Engineer: The target is large ribosomal subunit protein bL21 from Polynucleobacter necessarius subsp. necessarius.

Target sequence: MYAVIKTGGKQYKVAAGEKLKIEQIPAEIGSEITLDQVLAVGESASLKLGDPLVNGAAVMATVVSQGRHDKVTIFKMRRRKHYQKHQGHRQNFTEILINTIKA

Starting binder: PSEAEIARLREILIQKLYIAMLLLDDDDGPEENAEEIIDDLYDAVDMVEAGDPAVYDKILALQEKVDPGNPVIAQIVRSMIRLAERIEEAQ

Modelled complex:
């Protein structure tokens, strides 16, 4: 089971037990947070798509770290014109561990 | 009043376009068709942001490219079509 969440204007595919870096939020390391902007919940070939949010859905996570992306330029290019639309961002991040997906 | 509703509907449409891209990028289909669909989805985002009225036809063309055996992406595209219709009706 996975969820698609929206936080900090960005969307992330998440599953329980996964760690990921998201747009920074002001939370203490070790605290538990609730991500309630759930856009979709999926399992195998089944999808529950929100309109725009999936009612009653939430993702609970623990803050693992706070940081800033390194200065290393990400050198991943697509040959299409839109590849530059999504590269070159150096942003502060919050690393979270996904505890539970409530669907 | 209709300007605010149209803006809201466009935001939701952009969200669905990004959900489809995210799920296609995560190896949800067998092959190269995913790359072509993802490119078309990016183009559709640009069209929605520009207020381009041809976005409805763009999304209909996407439906023709989606593998009927991929129920996840097909469901999202059908939702996009309904939303594009609502945007047209609100104008």
């Amino acid at each position: 089971m996975y969820a698609v969440i929206k936080t900090g204007g960005k969307q992330y595919k998440v599953a329980a037990g996964e760690k990921l870096k998201i747009e920074q939020i002001p939370a203490e390391i070790g605290s538990e947070i609730t991500l309630d902007q759930v856009l979709a919940v999926g399992e195998s070939a089944s999808l529950k798509l929100g309109d725009p949010l999936v009612n009653g859905a939430a993702v609970m996570a623990t803050v693992v770290s706070q940081g800033r992306h390194d200065k290393v330029t990400i050198f991943k290019m697509r040959r299409r014109k839109h590849y530059q639309k999504h590269q070159g961002h150096r942003q502060n991040f919050t690393e979270i561990l996904i505890n539970t997906i409530k669907a | 009043p209709s300007e605010a509703e149209i803006a809201r509907l466009r935001e939701i449409l952009i969200q669905k376009l990004y959900i489809a891209m995210l799920l296609l990028d995560d190896d949800d289909g067998p092959e190269e068709n995913a790359e072509e669909i993802i490119d078309d989805l990016y183009d559709a985002v640009d069209m929605v942001e520009a207020g381009d009225p041809a976005v409805y036809d763009k999304i209909l063309a996407l439906q023709e490219k989606v593998d009927p055996g991929n129920p996840v992406i097909a469901q999202i595209v059908r939702s996009m079509i309904r939303l594009a219709e609502r945007i047209e009706e609100a104008q």

Analyst: Every structure and outcome here is predicted, and none rests on a binding measurement.

Engineer: Is I19H+D26Y+Q75Y predicted to give the target a stronger partner than the starting design?

Analyst: No, a far weaker one. In the starting binder, Ile19 rests against target Leu39, Asp26 forms a salt bridge with target Lys13, and Gln75 hydrogen-bonds to the backbone of target Leu47. The mutant has no reliable pose, so the loss cannot be traced to any one ring.

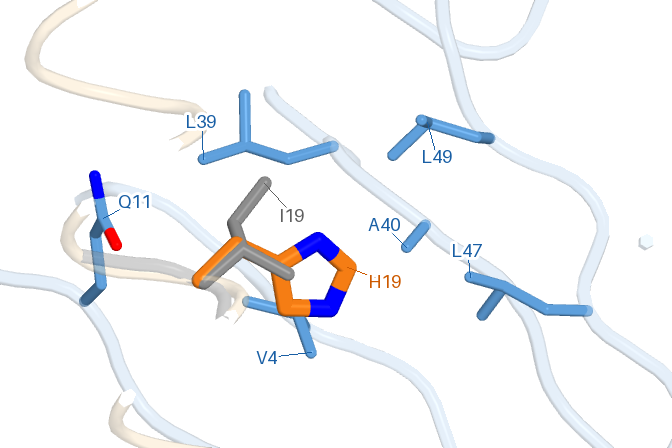
I19H overlaid on the earlier pose near target Val4, Gln11 and Leu39, with the old side chain gray, the new one orange and target residues blue. Dashes in these pictures mark polar contacts in a single prediction; the text counts only contacts that most of the models share.

Engineer: Would I19K+D26F+D43F be expected to bind less well?

Analyst: Yes, far less well, again without a dependable pose. Binder Asp43 only grazes target Lys81, so it has little contact to lose. Lysine at binder position 19 may put a charge against the target's greasy Leu39, though the phenylalanines could also contribute.

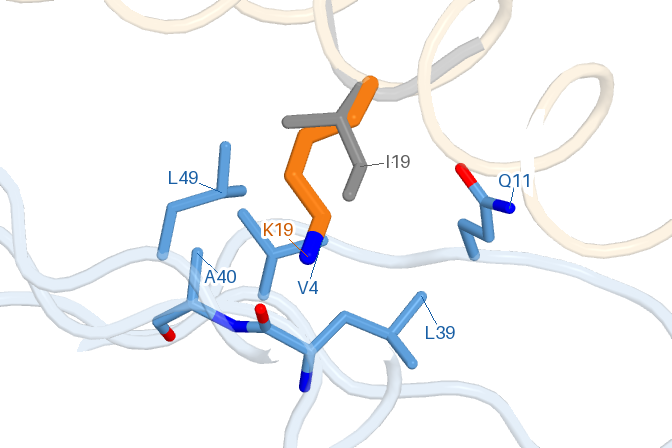
I19K overlaid on the earlier pose near target Val4, Gln11 and Leu39.

Engineer: Is predicted binding lost with D39N?

Analyst: No, it's preserved. Binder Asp39 forms a salt bridge with target Arg80, while the neutral asparagine holds no lasting contact. That charge pair appears dispensable, but without a gain the starting binder remains the working design.

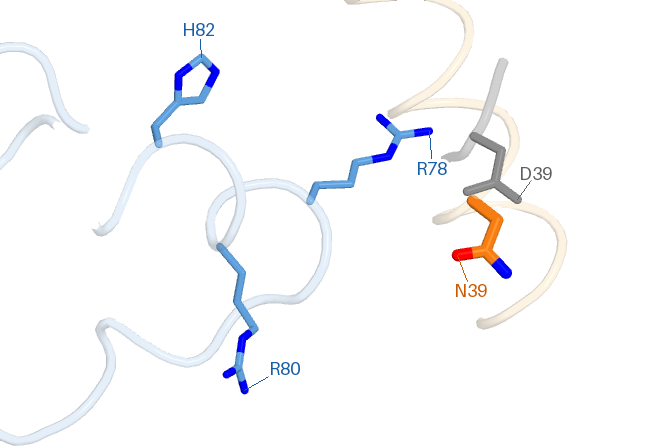
D39N beside target Arg78, Arg80 and His82.

Engineer: Which better describes Y18I+I19P+V72I in the predictions, a stronger binder or a weaker one?

Analyst: A much weaker one, with no trustworthy placement. Binder Tyr18 originally brushes target Gln11 and Lys85, and binder Val72 sits against target Ala45 and Leu47. Proline is my suspect: it lacks the backbone hydrogen a helix needs and could distort the first helix where it meets target Gln11.

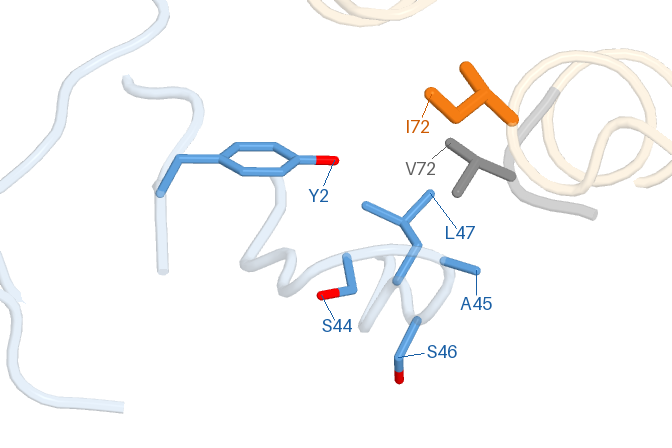
V72I overlaid on the earlier pose near target Ala45, Ser46 and Leu47.

Engineer: Is E11Y predicted to be better, worse or the same?

Analyst: About the same, so it is not kept. Binder Glu11 has a salt bridge to target Lys6, and tyrosine hydrogen-bonds to that lysine instead. It looks like an even trade.

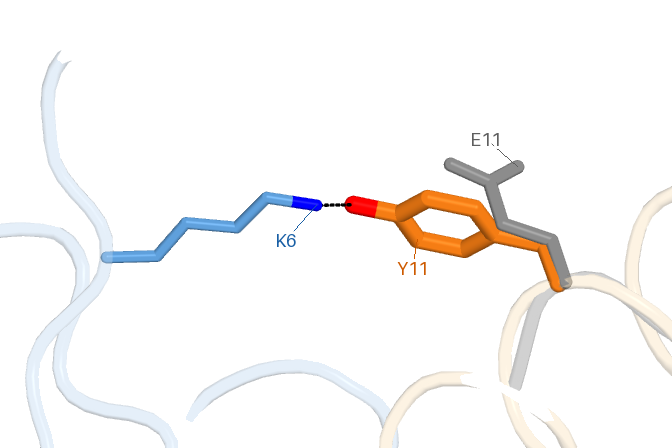
E11Y beside target Lys6, with the old binder laid onto the new pose.

Engineer: Should D39L give the target a stronger partner?

Analyst: No, a roughly equivalent one is predicted. The binder's leucine gives up the bridge to target Arg80 and lies against target Met77, Arg78 and Arg79. Binder Glu11 also loses its bridge to target Lys6. The new packing brings no net gain.

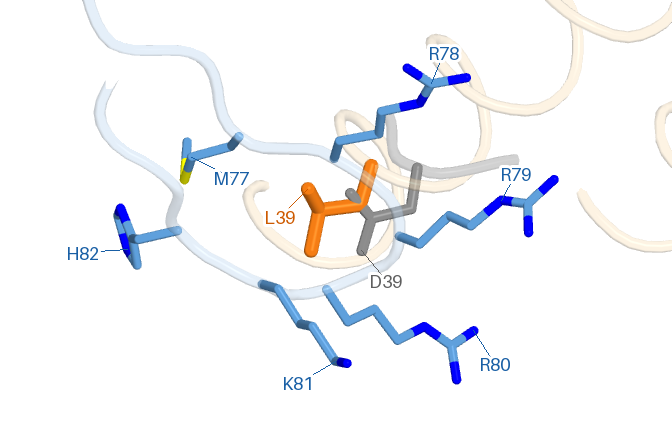
D39L beside the target stretch from Met77 to His82.

Engineer: Would L22Q+D26I+E35D bind less well in the models?

Analyst: Yes, less well. Binder Leu22 covers target Val4, Tyr12 and Lys13, whereas glutamine reaches only Lys13, hydrogen-bonding to its backbone. Binder Ile26 touches that lysine but cannot pair with its charge, and position 35 makes no steady contact either way. Binder Ile76 also slides from target Leu47 to Leu49. Losing the leucine's nonpolar cover plausibly matters, though no change is isolated.

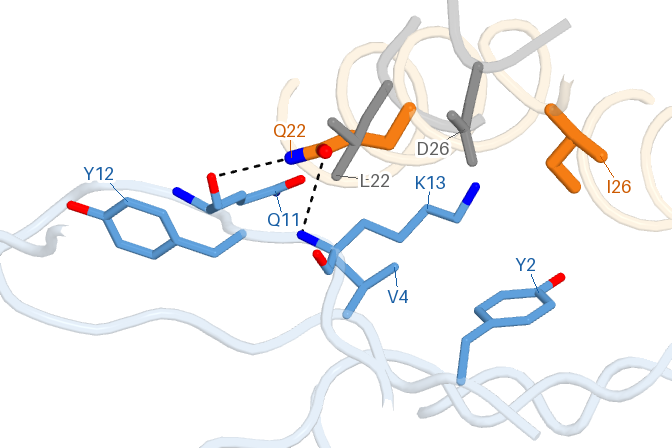
L22Q and D26I near target Val4, Tyr12 and Lys13.

Engineer: Does D26Y+D43Q+Q75L cost any predicted binding?

Analyst: No, it holds about level. Binder Tyr26 leans on target Lys13 without the salt bridge, and binder Gln43 has no stable partner. Binder Leu75 trades the backbone bond with target Leu47 for packing on target Leu49, and binder Glu11 loses its bridge. Since D26Y is tolerated here, it probably does not explain the first mutant's collapse alone.

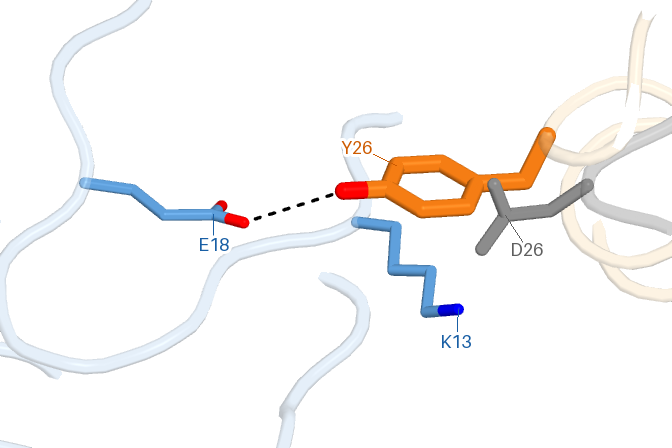
D26Y beside target Lys13 and Glu18.

Engineer: Does Y18E+I19T+N70A come out as a stronger or a weaker binder?

Analyst: A stronger one in the predictions, and it becomes the working design. Binder Thr19 keeps the backbone hydrogen bond to target Gln11, adds another bond to it, and packs on target Val4 instead of Leu39. Binder Glu18 only skims target Gln11, position 70 remains without steady contact, and the bridge from binder Glu11 disappears. Threonine, small and branched with a hydroxyl, seems suited to this partly polar site, although the changes share the credit.

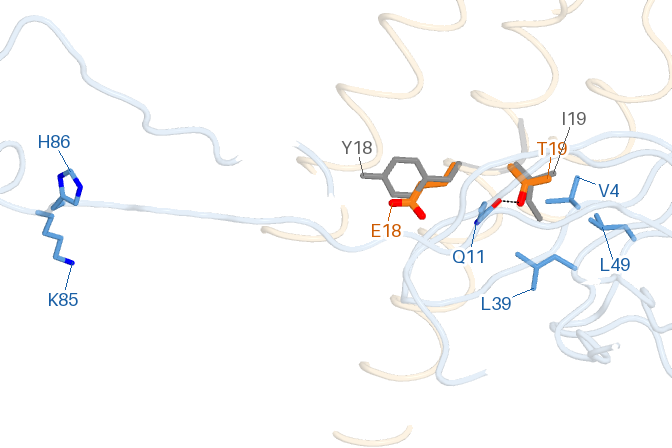
I19T and Y18E near target Val4, Gln11, Leu39 and Lys85.

Engineer: Against that working design, is Q15N+T19I+Q75K expected to be better, worse or the same?

Analyst: Worse. Binder Ile19 regains target Leu39 but drops threonine's extra bond to target Gln11, although binder Glu18 picks one up. Binder Asn15 and Lys75 keep their hydrogen bonds but stop packing on target Lys6 and Leu47, respectively. The result fits a preference for threonine without proving it.

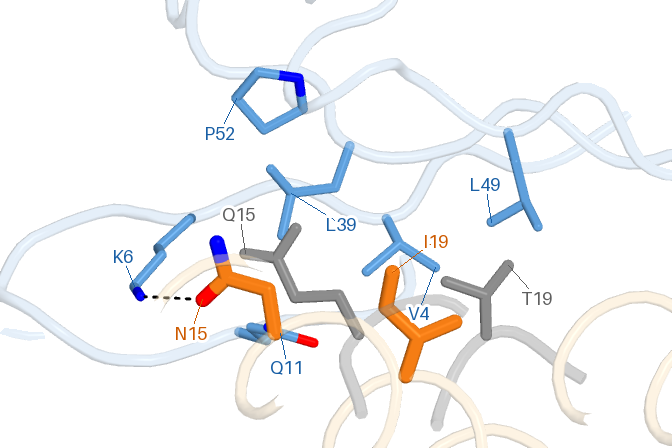
Q15N and T19I near target Val4, Lys6, Gln11 and Leu39.

Engineer: Do the predictions make L22Y+P71V+S79I a stronger partner?

Analyst: No, a far weaker one that finds no credible pose. In the working design, binder Leu22 nestles among target Val4, Gln11, Tyr12 and Lys13, where tyrosine may be too large. The mutant also replaces binder Pro71, which rests on target Ala45, and binder Ser79, at the edge of target Leu49, so the cause stays open.

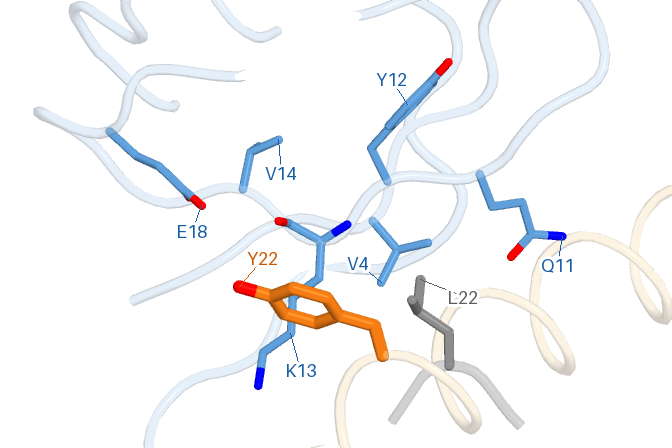
L22Y overlaid on the earlier pose near target Val4, Gln11, Tyr12 and Lys13.

Engineer: Would Y42E be expected to bind less well?

Analyst: No, better, and it is carried forward. Binder Tyr42 starts out against target His82 but has no steady contact in the working design. Glutamate comes just within reach of target Arg79 and Arg80. Such light contact does not explain the gain, though general attraction to this positively charged loop might.

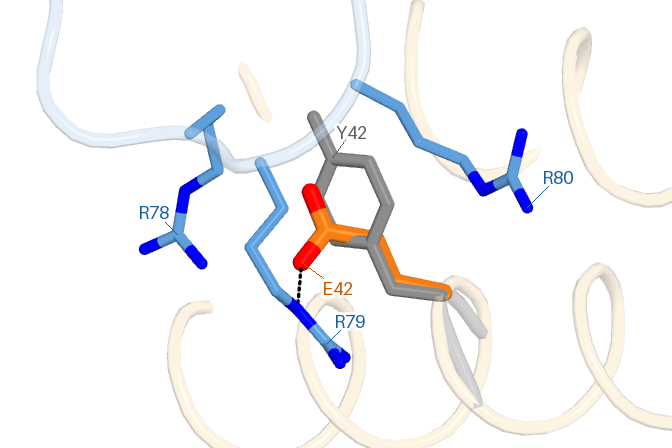
Y42E near target Arg78, Arg79 and Arg80, with the old binder laid onto the new pose.

Engineer: Is modelled binding lost with Q15N+D25E+V72I?

Analyst: No, it's about unchanged, and the working design stays. Binder Asn15 keeps the bonds to target Lys6 and Gln11, and binder Ile72 covers target Ala45 and Leu47 as valine does. Binder Glu25 loses aspartate's contact with target Tyr83, and binder Pro71 leaves target Ala45, at no evident net cost. V72I therefore seems an unlikely cause of the earlier proline mutant's failure.

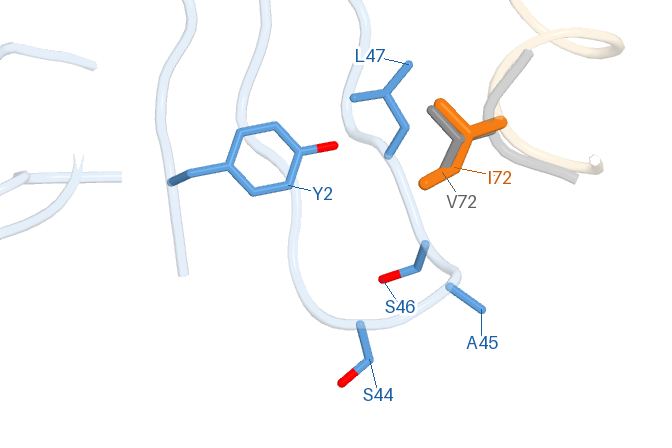
V72I beside target Ala45, Ser46 and Leu47.

Engineer: Is L23Y+D25Y+S79F a stronger or a weaker binder in the predictions?

Analyst: A weaker one, despite new contacts. Binder Tyr23 hydrogen-bonds to target Tyr2 and packs on target Val4, giving up leucine's contact with target Lys13. Binder Tyr25 moves from target Tyr83 to Arg78 and Arg80, and binder Phe79 reaches target Leu49 and Asp51. Meanwhile binder Gln15, Thr19 and Val72 lose their holds on target Lys6, Val4 and Leu47, respectively. The rings may push the binder out of its earlier fit.

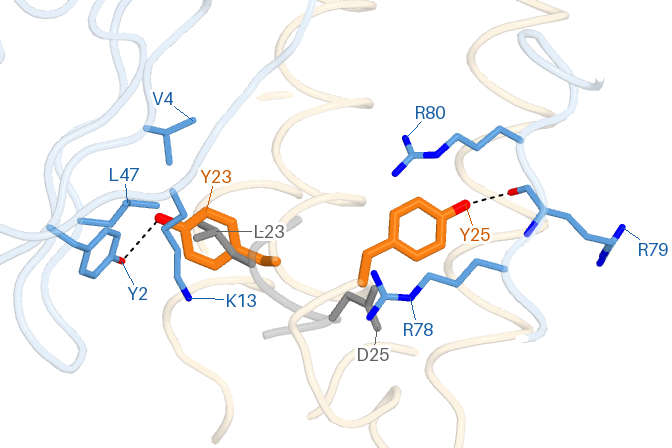
L23Y and D25Y near target Tyr2, Val4, Lys13, Arg78 and Arg80.

Engineer: Is Q15N alone predicted to be better, worse or the same?

Analyst: The same, and it is not adopted. The shorter amide still hydrogen-bonds to target Lys6 and keeps the backbone bond to target Gln11. That suggests the decline with Q15N+T19I+Q75K owes more to its other changes.

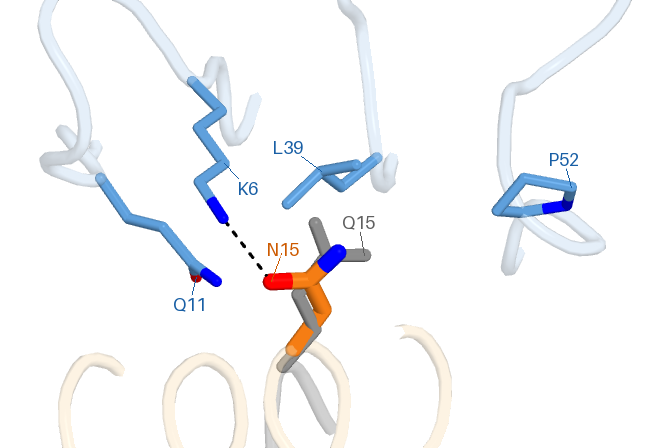
Q15N beside target Lys6, Gln11 and Pro52.

Engineer: Would I12V+K16Y+D39N give the target a stronger partner?

Analyst: Yes, a stronger one is predicted, and it is the new working design. Binder Tyr16 keeps lysine's bond to the backbone of target Gly50 and adds packing on target Leu49. Binder Val12 touches target Pro52 more lightly than isoleucine, and binder Arg8 gains a salt bridge to target Asp51. Binder Gln15 swaps its bond to target Lys6 for packing on target Pro52. Position 39 has no steady contact before or after, so I would infer the benefit lies in the first helix.

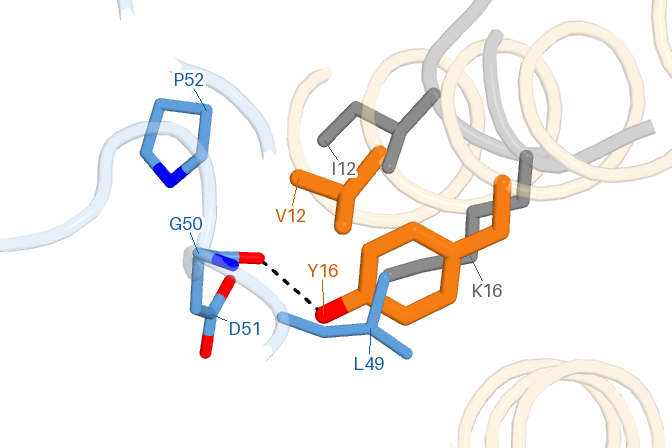
K16Y and I12V along target Leu49, Gly50, Asp51 and Pro52.

Engineer: On this background, would E11Y be expected to bind less well?

Analyst: No, better, so it is kept. Binder Glu11 no longer has a steady partner, whereas tyrosine hydrogen-bonds to target Lys6 and lies against target Pro52. Binder Gln15 leaves that proline, binder Val12 settles on it and on target Asp51, and binder Arg8 bonds to that aspartate's backbone. The same change is neutral in the starting binder, perhaps because there it sacrifices a salt bridge and gains no proline contact.

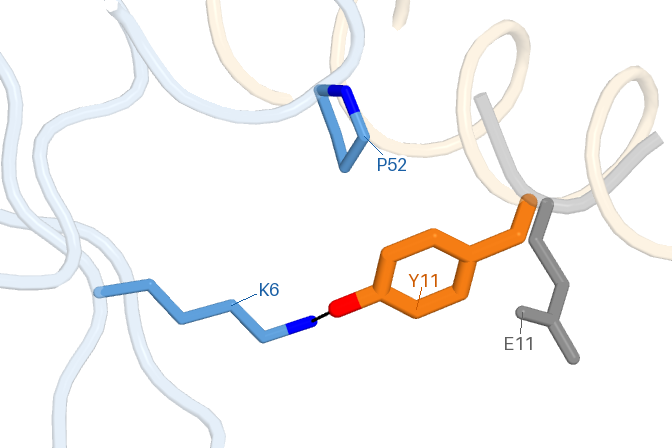
E11Y beside target Lys6 and Pro52.

Engineer: Is predicted binding lost with D28E+P71E+Q75P?

Analyst: Yes, it declines. Binder Pro75 loses glutamine's backbone bond and packing with target Leu47, and binder Val72 comes away from target Ala45 and Leu47. Binder Glu71 still touches target Ala45, and position 28 has no steady contact in either form. A proline inside the fourth helix may unsettle this whole patch.

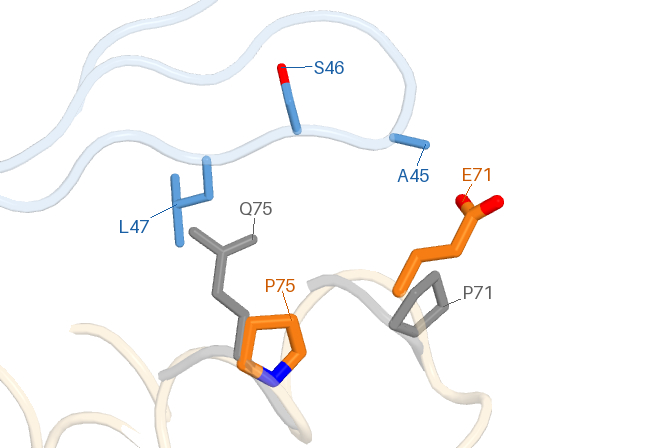
Q75P and P71E near target Ala45, Ser46 and Leu47.

Engineer: Which design is best overall?

Analyst: The one carrying E11Y+I12V+K16Y+Y18E+I19T+D39N+Y42E+N70A. It is predicted to bind far better than the start, with a confidently modelled interface.

Final binder: PSEAEIARLRYVLIQYLETAMLLLDDDDGPEENAEEIINDLEDAVDMVEAGDPAVYDKILALQEKVDPGAPVIAQIVRSMIRLAERIEEAQ

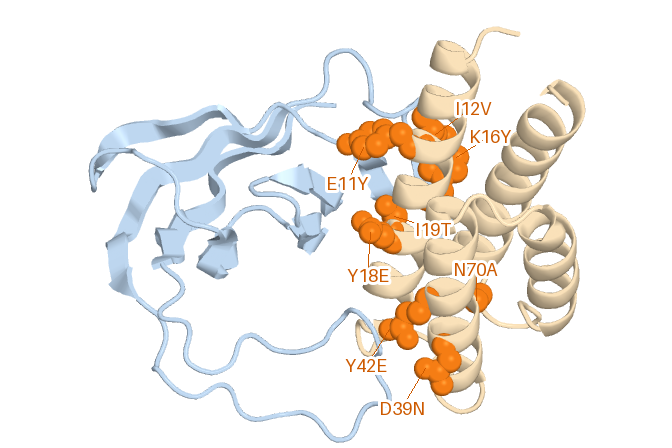
The final complex, with the target pale blue, the binder pale orange and side chains that differ from the start as orange spheres.

Engineer: What does this target want from a binder?

Analyst: The predictions favor a first helix fitted closely against the target's strands. That means a small hydroxyl-bearing residue at binder position 19 for target Val4 and Gln11, leucines at 22 and 23 near target Lys13, and an amide at 15 for target Lys6 and Gln11. Along target Leu49 to Pro52, they favor binder tyrosines at 11 and 16, which both pack and hydrogen-bond, alongside Val12 and an Arg8 that pairs with target Asp51.

The fourth helix supplies valine or isoleucine at 72 against target Ala45 and Leu47, supported by binder Pro71, Gln75 and Ile76. Facing the target's basic loop, glutamate is favored over tyrosine at binder position 42, while the original salt bridges from binder positions 26 and 39 appear optional.

The models argue against histidine, lysine or proline at binder position 19, glutamine or tyrosine at 22, proline at 75, and rings at 23, 25 and 79 together. Each warning comes from mutants with several changes, so it marks a suspect rather than a proven cause.